# Antibody swaps against a Streptomycetaceae STAS domain

The target is a STAS domain-containing protein from Streptomycetaceae: MTAPAPVTGGLIHSVTRDPQARTTVVRLHGELDVLTASELIPSLLGLAGEGDHELVLDLSAVGFCDSSGANAFLQVNRRLAAGTRLLLRGVSRQPAKVLRLLGLHRTVPCEFAPPARP

The starting antibody Fv, with each chain numbered sequentially: VH: EVQLVESGGGLVQPGGSLRLSCAASGYDIDDYSMNWVRQAPGKGLEWVGDIEHEDGTTNYNQNFKDRFTISRDKSKNTAYLQMNSLRAEDTAVYYCARVDDYESTSYFEFYWGQGTLVTVSS VL: DIQMTQSPSSLSASVGDRVTITCRASESLRFETKSRLNWFQQKPGKAPKLLIYSASTLQSGVPSRFSGSGSGTDFTLTISSLQPEDFATYYCHQSLWWPRAFGQGTKVEIK

Modelled complex:
């Protein structure tokens, strides 16, 4: 059994702010599906609304993403304030496949995880 | 040592087809992205497309997506560029290149083949 | 799709000259603290050679007379003192967006 989710949503593991770089990094943990994606959108929009240049989503601990998860990122990207960009980093193999199939990598900057072995 | 050797270039008539090969040695071709880049005589470099290391997802320059297909064969450690409905403007040297893009370690590298010439002429 | 525009298209220079080549991207190439902009050198009949990646990071084995600068959409390649082996064509390349793209190239010729 998994631990209980935090009050603001089980998917968000941590939030780190750098006011000088005007960047917010949100580390996500778990699975992106229709249930978690619907809760994620308002949370991310709320986190990014304070004059940031970048909202960075760290997906390194996300092992699963379906089309609902990918569409949530598109919606966040469309709704972010002018001058704030959504960036995805640490996108692992299965989520990367879904994001590429939906063409998200052509509208949202993404860094995909490297091969497991150098 | 990483080595890439292109082959399969040559003379072909307009409307014809040709398959280029990029034989890789020194590494497993499924572990790294493979790119195809072409250069028409006296012209600049043009990105054709790539095949990703993970699930083999392909991406194409829009100018080529309906005529060119990128694939690979792990058992032969070889990537392919299938070119159909060839036109005179497809005359170029075609390069394959392995691209190492490791943003988290600030590491970036290209390993190029020597290129293979495709001439489309009647 | 991202447009990459180099300037100038060609230039003539003498050994020892300082050479500056610019590259402009139609969209920002920035990802966090770095920009995904790369510079290649190509000599006739040869495959391209990577000089600089992440806008300003010099590739191993590349002479220190080469340097890159810029961020976001505007980038510069500088050769501080041109050498005979530097007469070549130079390309900028972006590795953030799909499809990938090269600039049209800048030919550096002997004056």
């Amino acid at each position: 059994m998994t631990a209980p989710a935090p009050v603001t949503g089980g998917l968000i593991h941590s939030v780190t702010r750098d006011p000088q770089a005007r960047t917010t990094v949100v580390r996500l943990h778990g699975e992106l599906d229709v249930l978690t994606a619907s809760e994620l959108i308002p949370s991310l929009l709320g986190l990014a609304g304070e004059g940031d240049h970048e909202l960075v989503l760290d997906l390194s601990a996300v092992g699963f993403c379906d089309s609902s998860g990918a569409n949530a990122f598109l919606q966040v990207n469309r709704r972010l304030a002018a001058g704030t960009r959504l960036l995805l980093r640490g996108v692992s193999r299965q989520p990367a496949k879904v994001l590429r199939l939906l063409g998200l990598h052509r509208t949202v900057p993404c860094e995909f995880a490297p091969p497991a072995r150098p | 040592e990483v080595q890439l050797v292109e082959s399969g270039g040559g003379l072909v008539q307009p409307g014809g087809s040709l398959r280029l090969s990029c034989a890789a040695s020194g590494y497993d071709i499924d572990d790294y992205s493979m790119n195809w880049v072409r250069q028409a005589p006296g012209k600049g470099l043009e990105w054709v497309g790539d095949i990703e290391h993970e699930d083999g997802t392909t991406n194409y320059n829009q100018n080529f997506k309906d005529r060119f297909t990128i694939s690979r064969d792990k058992s032969k450690n070889t990537a392919y560029l299938q070119m159909n409905s060839l036109r005179a403007e497809d005359t170029a040297v075609y390069y394959c290149a392995r691209v190492d893009d490791y943003e988290s370690t600030s590491y970036f590298e290209f390993y190029w083949g020597q290129g293979t010439l495709v001439t489309v002429s009647s | 799709d991202i447009q990459m525009t180099q300037s100038p298209s060609s230039l003539s220079a003498s050994v020892g000259d300082r050479v500056t080549i610019t590259c402009r991207a139609s969209e920002s190439l920035r990802f966090e603290t770095k920009s995904r902009l790369n510079w290649f050198q190509q000599k006739p009949g040869k495959a391209p050679k990577l000089l600089i990646y992440s806008a300003s990071t010099l590739q191993s084995g590349v002479p220190s007379r080469f340097s890159g600068s810029g961020s976001g959409t505007d980038f510069t390649l500088t050769i501080s003192s041109l050498q005979p082996e530097d007469f070549a064509t130079y390309y900028c390349h972006q590795s953030l967006w799909w499809p990938r793209a090269f600039g049209q190239g800048t030919k550096v010729e002997i004056k």

All structures and all gains or losses in binding are computed predictions, not measurements.

## Light CDR1 and heavy CDR3

What happens when light glutamate 32 is changed to glycine? The glutamate rests against the target's Val56 and Arg89 and forms a salt bridge with the arginine, though it also lies near the target's like-charged Glu111. This candidate is a far poorer predicted binder, and the starting design remains the template for further swaps. No reliable bound structure emerges. Glycine gives up both charge and packing, and may also loosen the loop.

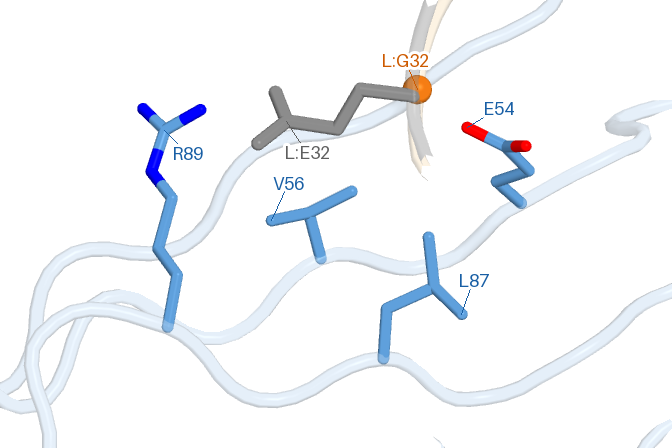
Light glutamate 32 to glycine near the target's Glu54, Val56, Leu87 and Arg89, with the old side chain gray, the new one orange and target residues blue. Each close-up shows one of several predicted models, with close polar atoms joined by dashes; the text follows the consensus of the predictions, so the two can differ.

How does heavy tyrosine 102 to tryptophan fare? The tyrosine lies against the target's Pro114 and Pro115. The swap is predicted to stabilize the complex, and the candidate becomes the template. Tryptophan meets the same prolines, and since proline rings stack well on aromatic faces, its broader surface probably covers them better. Elsewhere, light Glu32 no longer sits close to the target's Glu111, and light Trp98 leaves the target's Phe112.

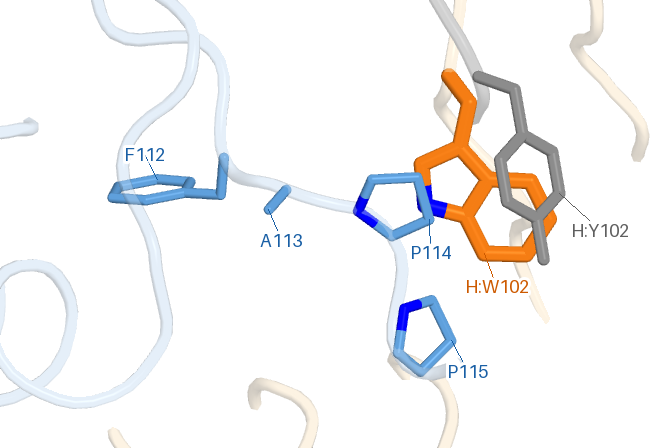
Heavy tyrosine 102 to tryptophan beside the target's Phe112, Ala113, Pro114 and Pro115.

What about heavy phenylalanine 108 to tyrosine? The phenylalanine has no consistent contact with the target. The candidate scores below the template and is set aside. Tyrosine makes no lasting contact either, while heavy Trp102 reaches the target's Arg117 and light Trp98 regains the target's Phe112. These contacts do not explain the decline.

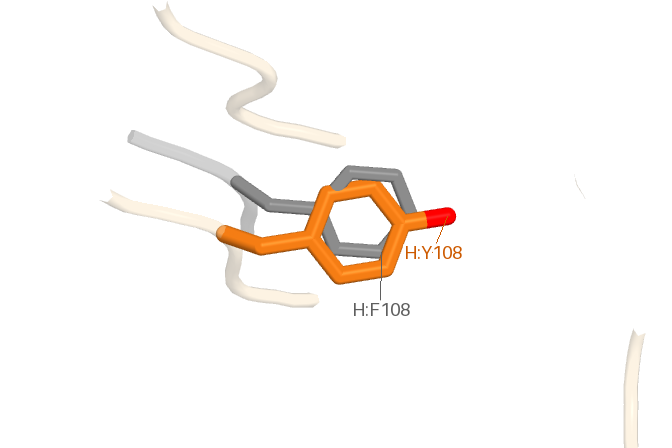
Heavy phenylalanine 108 to tyrosine, with no target residue near enough to draw.

Does light serine 28 to leucine make a difference? The serine only grazes the target's Arg85. The swap is predicted to be harmless but no help, so the template stays. Leucine does settle against Arg85, but two hydrogen bonds disappear, from heavy Ser104 to the target's Glu111 and from light Glu32 to the target's Glu54. The gain and losses may cancel.

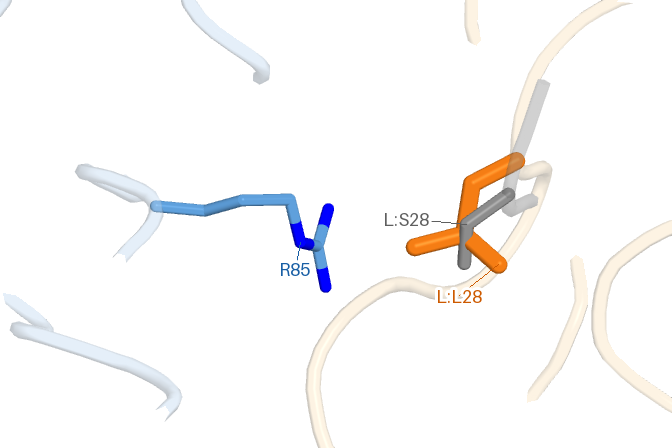
Light serine 28 to leucine next to the target's Arg85.

What comes of reversing a charge, with heavy glutamate 103 to arginine? The glutamate makes only marginal contact with the target's Glu111. The candidate is expected to be a much weaker binder and is dropped. Despite its opposite charge, arginine hardly engages Glu111. Meanwhile heavy Ser104 loses its hydrogen bonds to that residue, and heavy Trp102 slips off the target's Pro115. The swap seems to disturb the loop that positions both neighbors.

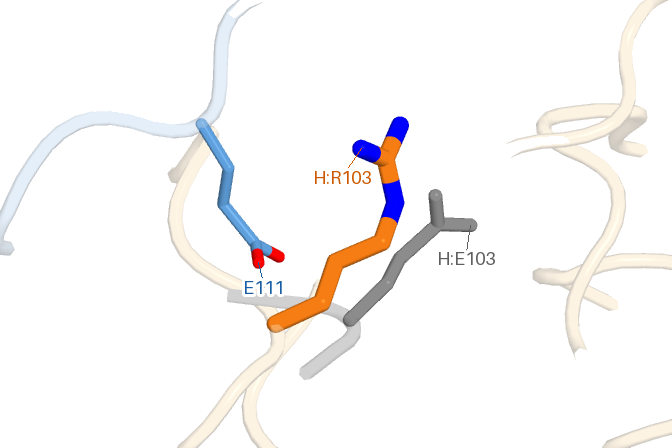
Heavy glutamate 103 to arginine near the target's Glu111.

## The heavy loops and light CDR1

How do heavy tyrosine 32 to aspartate, heavy aspartate 55 to glycine and heavy serine 104 to threonine work together? In the template, Tyr32 leans on the target's Pro115, Asp55 forms a salt bridge with its Arg100, and Ser104 hydrogen-bonds to its Glu111 through backbone and side chain. The combination is predicted to be harmful and is not kept. The new aspartate and glycine hold no stable contact, and threonine just brushes Glu111. Heavy Glu52 and His53 gain hydrogen bonds to the target's His105 and Arg100, respectively, apparently too little to compensate. No single swap can be blamed.

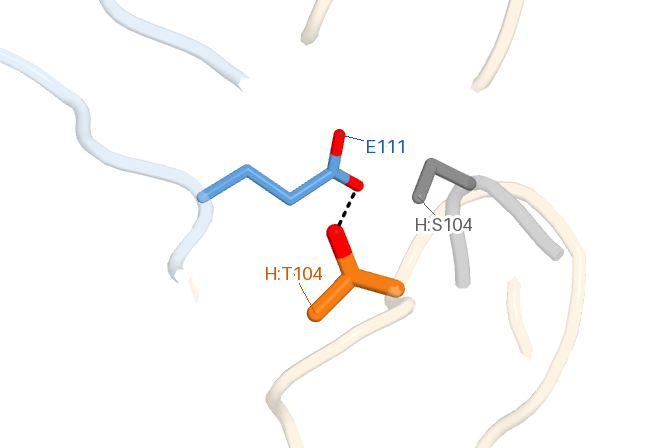
Heavy serine 104 to threonine near the target's Glu111, with the old binder laid onto the new pose.

What does light glutamate 32 to glycine do now that the template carries heavy Trp102? Here the glutamate has a backbone hydrogen bond to the target's Glu54, along with its packing on the target's Val56 and Arg89 and the salt bridge to the latter. The candidate scores far below the template and is discarded. Again the model finds no convincing placement, suggesting that this glutamate is an anchor in both backgrounds.

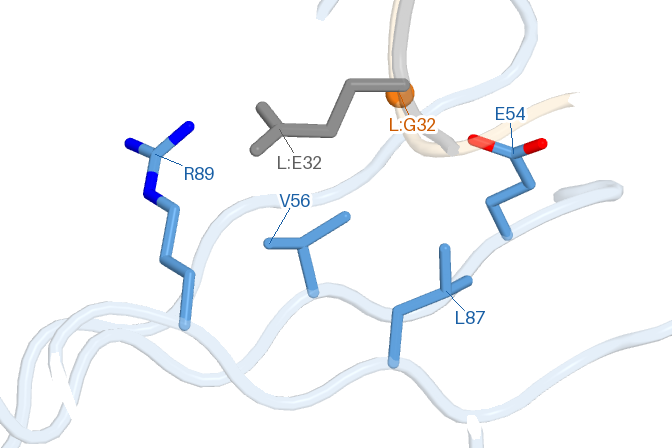
Light glutamate 32 to glycine among the target's Glu54, Val56, Leu87 and Arg89.

What is the effect of heavy tryptophan 102 to leucine? The tryptophan spans the target's Pro114 and Pro115. This is a poorer predicted binder, so tryptophan stays. Leucine reaches only Pro114, and heavy Ser104 loses its hydrogen bonds to the target's Glu111, which heavy Glu103 now presses against. Taken with the tyrosine result, this suggests that the site rewards a broad aromatic face more than hydrophobicity alone.

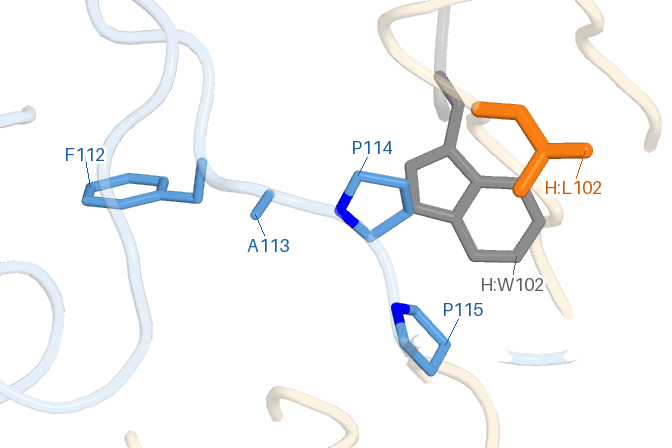
Heavy tryptophan 102 to leucine beside the target's Phe112, Ala113, Pro114 and Pro115.

Where does heavy serine 104 to proline lead? Both the backbone and the hydroxyl of the serine hydrogen-bond to the target's Glu111. The swap is predicted to destabilize the complex and is not adopted. Proline, which has neither a backbone NH nor a hydroxyl, makes no regular target contact. Heavy Glu103 instead meets Glu111 and bonds to the backbone of the target's Gly90, seemingly an inadequate exchange in this template.

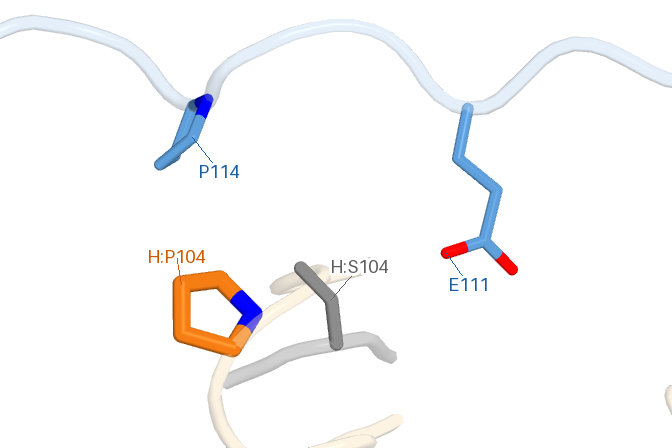
Heavy serine 104 to proline near the target's Glu111 and Pro114.

What follows from combining heavy tyrosine 32 to glutamate, heavy glutamate 103 to aspartate and light arginine 36 to aspartate? Tyr32 sits against the target's Pro115, Glu103 skims its Glu111, and Arg36 forms a salt bridge with that same Glu111. A much weaker binder is expected, and the template is unchanged. No trustworthy complex is modelled. Putting an acid in place of Glu111's positive partner plausibly causes repulsion, but the three effects cannot be separated.

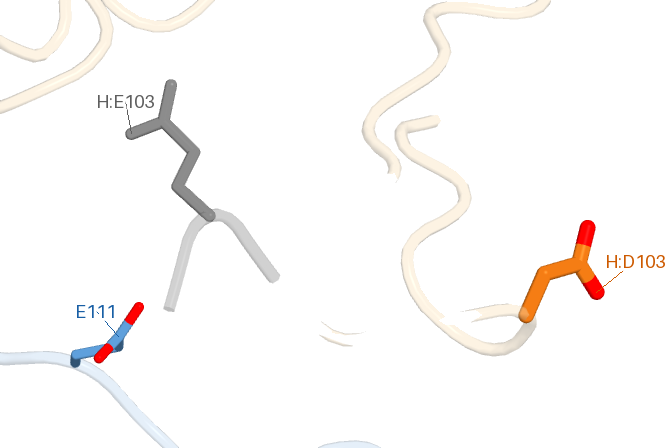
Heavy glutamate 103 to aspartate near the target's Glu111, with the variant laid onto the earlier design's pose.

How does the complex respond to light phenylalanine 31 to serine? The ring nestles among the target's Leu87, Arg89, Pro109, Cys110 and Glu111. The swap is predicted to be very harmful and is rejected. The binder's position becomes uncertain, probably because a small polar side chain cannot fill the largely nonpolar space between the target's strand and loop.

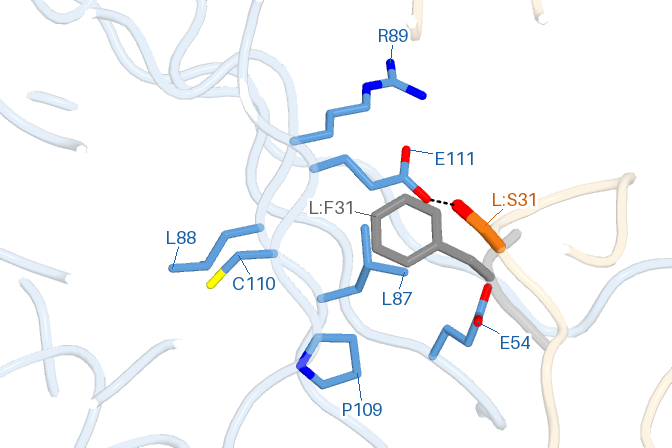
Light phenylalanine 31 to serine amid the target's Leu87, Arg89, Pro109, Cys110 and Glu111.

## Light CDR3 with heavy CDR2 and CDR3

What does light tryptophan 98 to tyrosine bring? The tryptophan rests on the target's His105. The candidate is a better predicted binder and takes over as the template. Tyrosine touches both His105 and the target's Arg106. Heavy His53 gains a hydrogen bond to the target's Arg100, and heavy Trp102 gains one to the backbone of its Phe112. The smaller ring may let the whole interface seat better, even though light Phe31 leaves the target's Cys110 and heavy Asp101 approaches its like-charged Glu111.

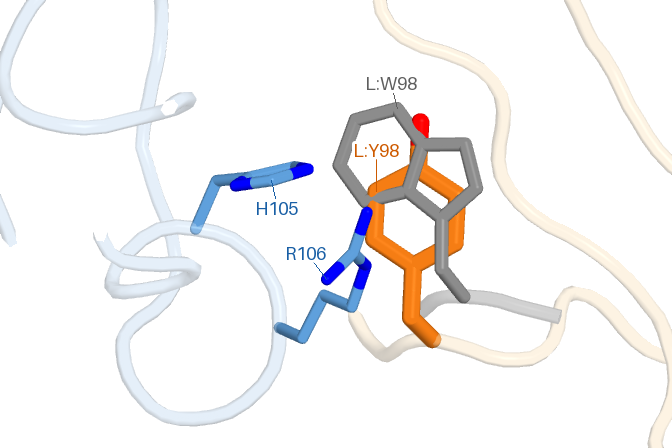
Light tryptophan 98 to tyrosine beside the target's His105 and Arg106.

What is the joint effect of heavy glutamate 52 to phenylalanine, heavy histidine 53 to tyrosine and light tryptophan 97 to leucine? Glu52 packs against the target's Arg100 and forms a salt bridge with it. His53 hydrogen-bonds to Arg100 and touches the target's Phe112, while Trp97 contacts the target's Arg85 and Pro109. The candidate scores above the template and replaces it, carrying all three swaps forward.

Phe52 now lies against Arg100 and Phe112. Tyr53 bonds to the backbone of the target's Ala113 and covers its Pro114 and Pro115, and Leu97 fits along its Thr107, Val108 and Pro109. Heavy Asp55 loses its salt bridge to Arg100 and heavy Tyr32 leaves Pro115, but heavy Thr57 gains a hydrogen bond to Arg100. Better packing along the target's loop may outweigh the lost charge pairs, though no swap can be credited alone.

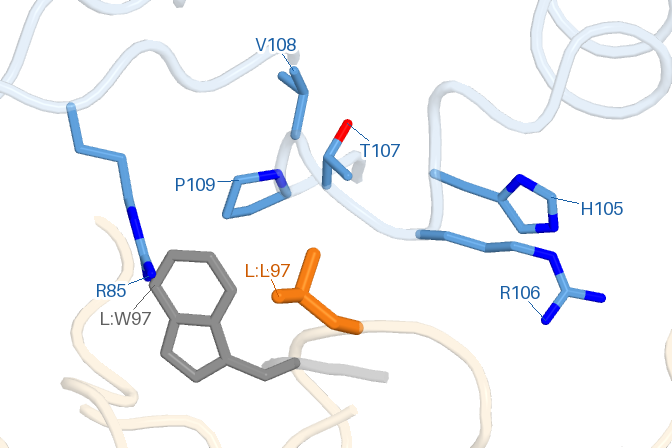
Light tryptophan 97 to leucine near the target's Arg85, Thr107, Val108 and Pro109.

How does heavy serine 104 to proline behave in this template? The serine still hydrogen-bonds to the target's Glu111 through backbone and side chain. The candidate scores about level with the template, which is retained. Proline again forms no lasting contact, heavy Glu103 moves against the like-charged Glu111, and heavy Asp31 loses its salt bridge to the target's Arg117. The contacts do not show why this costs so little, but the serine's value evidently depends on its surroundings.

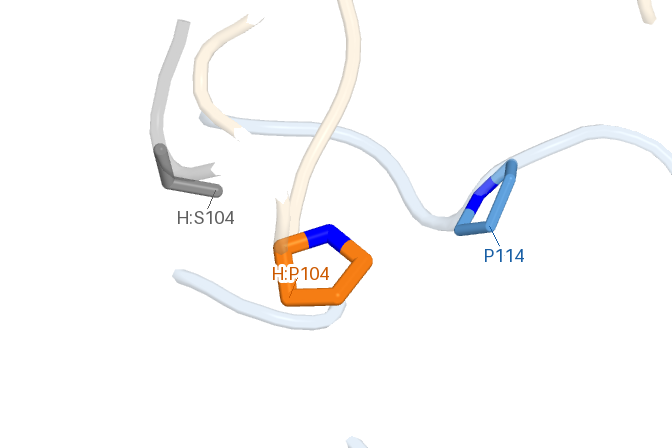
Heavy serine 104 to proline near the target's Pro114, with the old binder laid onto the new pose.

## The interface as a whole

The best design carries heavy Phe52, Tyr53 and Trp102 with light Leu97 and Tyr98. It is a far better predicted binder than the starting design, and its interface is confidently modelled.

Its sequence: VH: EVQLVESGGGLVQPGGSLRLSCAASGYDIDDYSMNWVRQAPGKGLEWVGDIFYEDGTTNYNQNFKDRFTISRDKSKNTAYLQMNSLRAEDTAVYYCARVDDWESTSYFEFYWGQGTLVTVSS VL: DIQMTQSPSSLSASVGDRVTITCRASESLRFETKSRLNWFQQKPGKAPKLLIYSASTLQSGVPSRFSGSGSGTDFTLTISSLQPEDFATYYCHQSLLYPRAFGQGTKVEIK

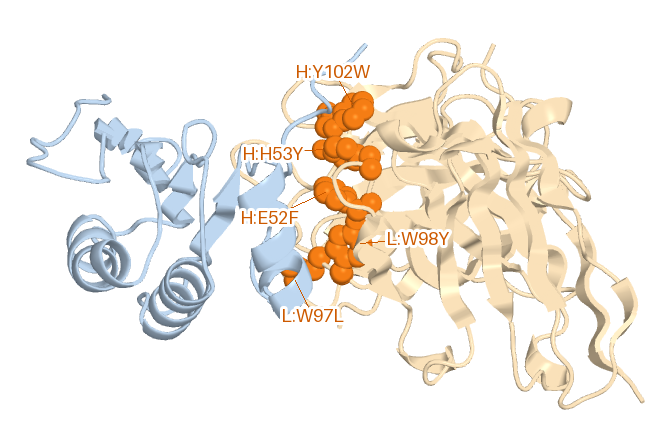
The final complex, with the target pale blue, the binder pale orange and side chains that differ from the start as orange spheres.

What does this target want from a binder? The predictions favor a large hydrophobic ring at light 31, between the target's Leu87 and Pro109, and an acid at light 32, facing its Arg89. They prefer tryptophan at heavy 102 over the target's Pro114 and Pro115, and tyrosine at light 98 against its His105. Aromatics at heavy 52 and 53 with leucine at light 97 are favored as a set.

In the best model, the target's Glu111 pairs with light Arg36 and heavy Ser104, although the serine is dispensable in that background. Heavy Asp50, heavy Asp31 and light Glu27 meet the target's Arg100, Arg117 and Arg85, respectively.

The predictions argue against stripping down light 31 or 32, shrinking heavy 102, placing arginine at heavy 103 or adding a hydroxyl at heavy 108. Less certainly, they also discourage crowding the target's Glu111 with acids at the expense of its arginine partner.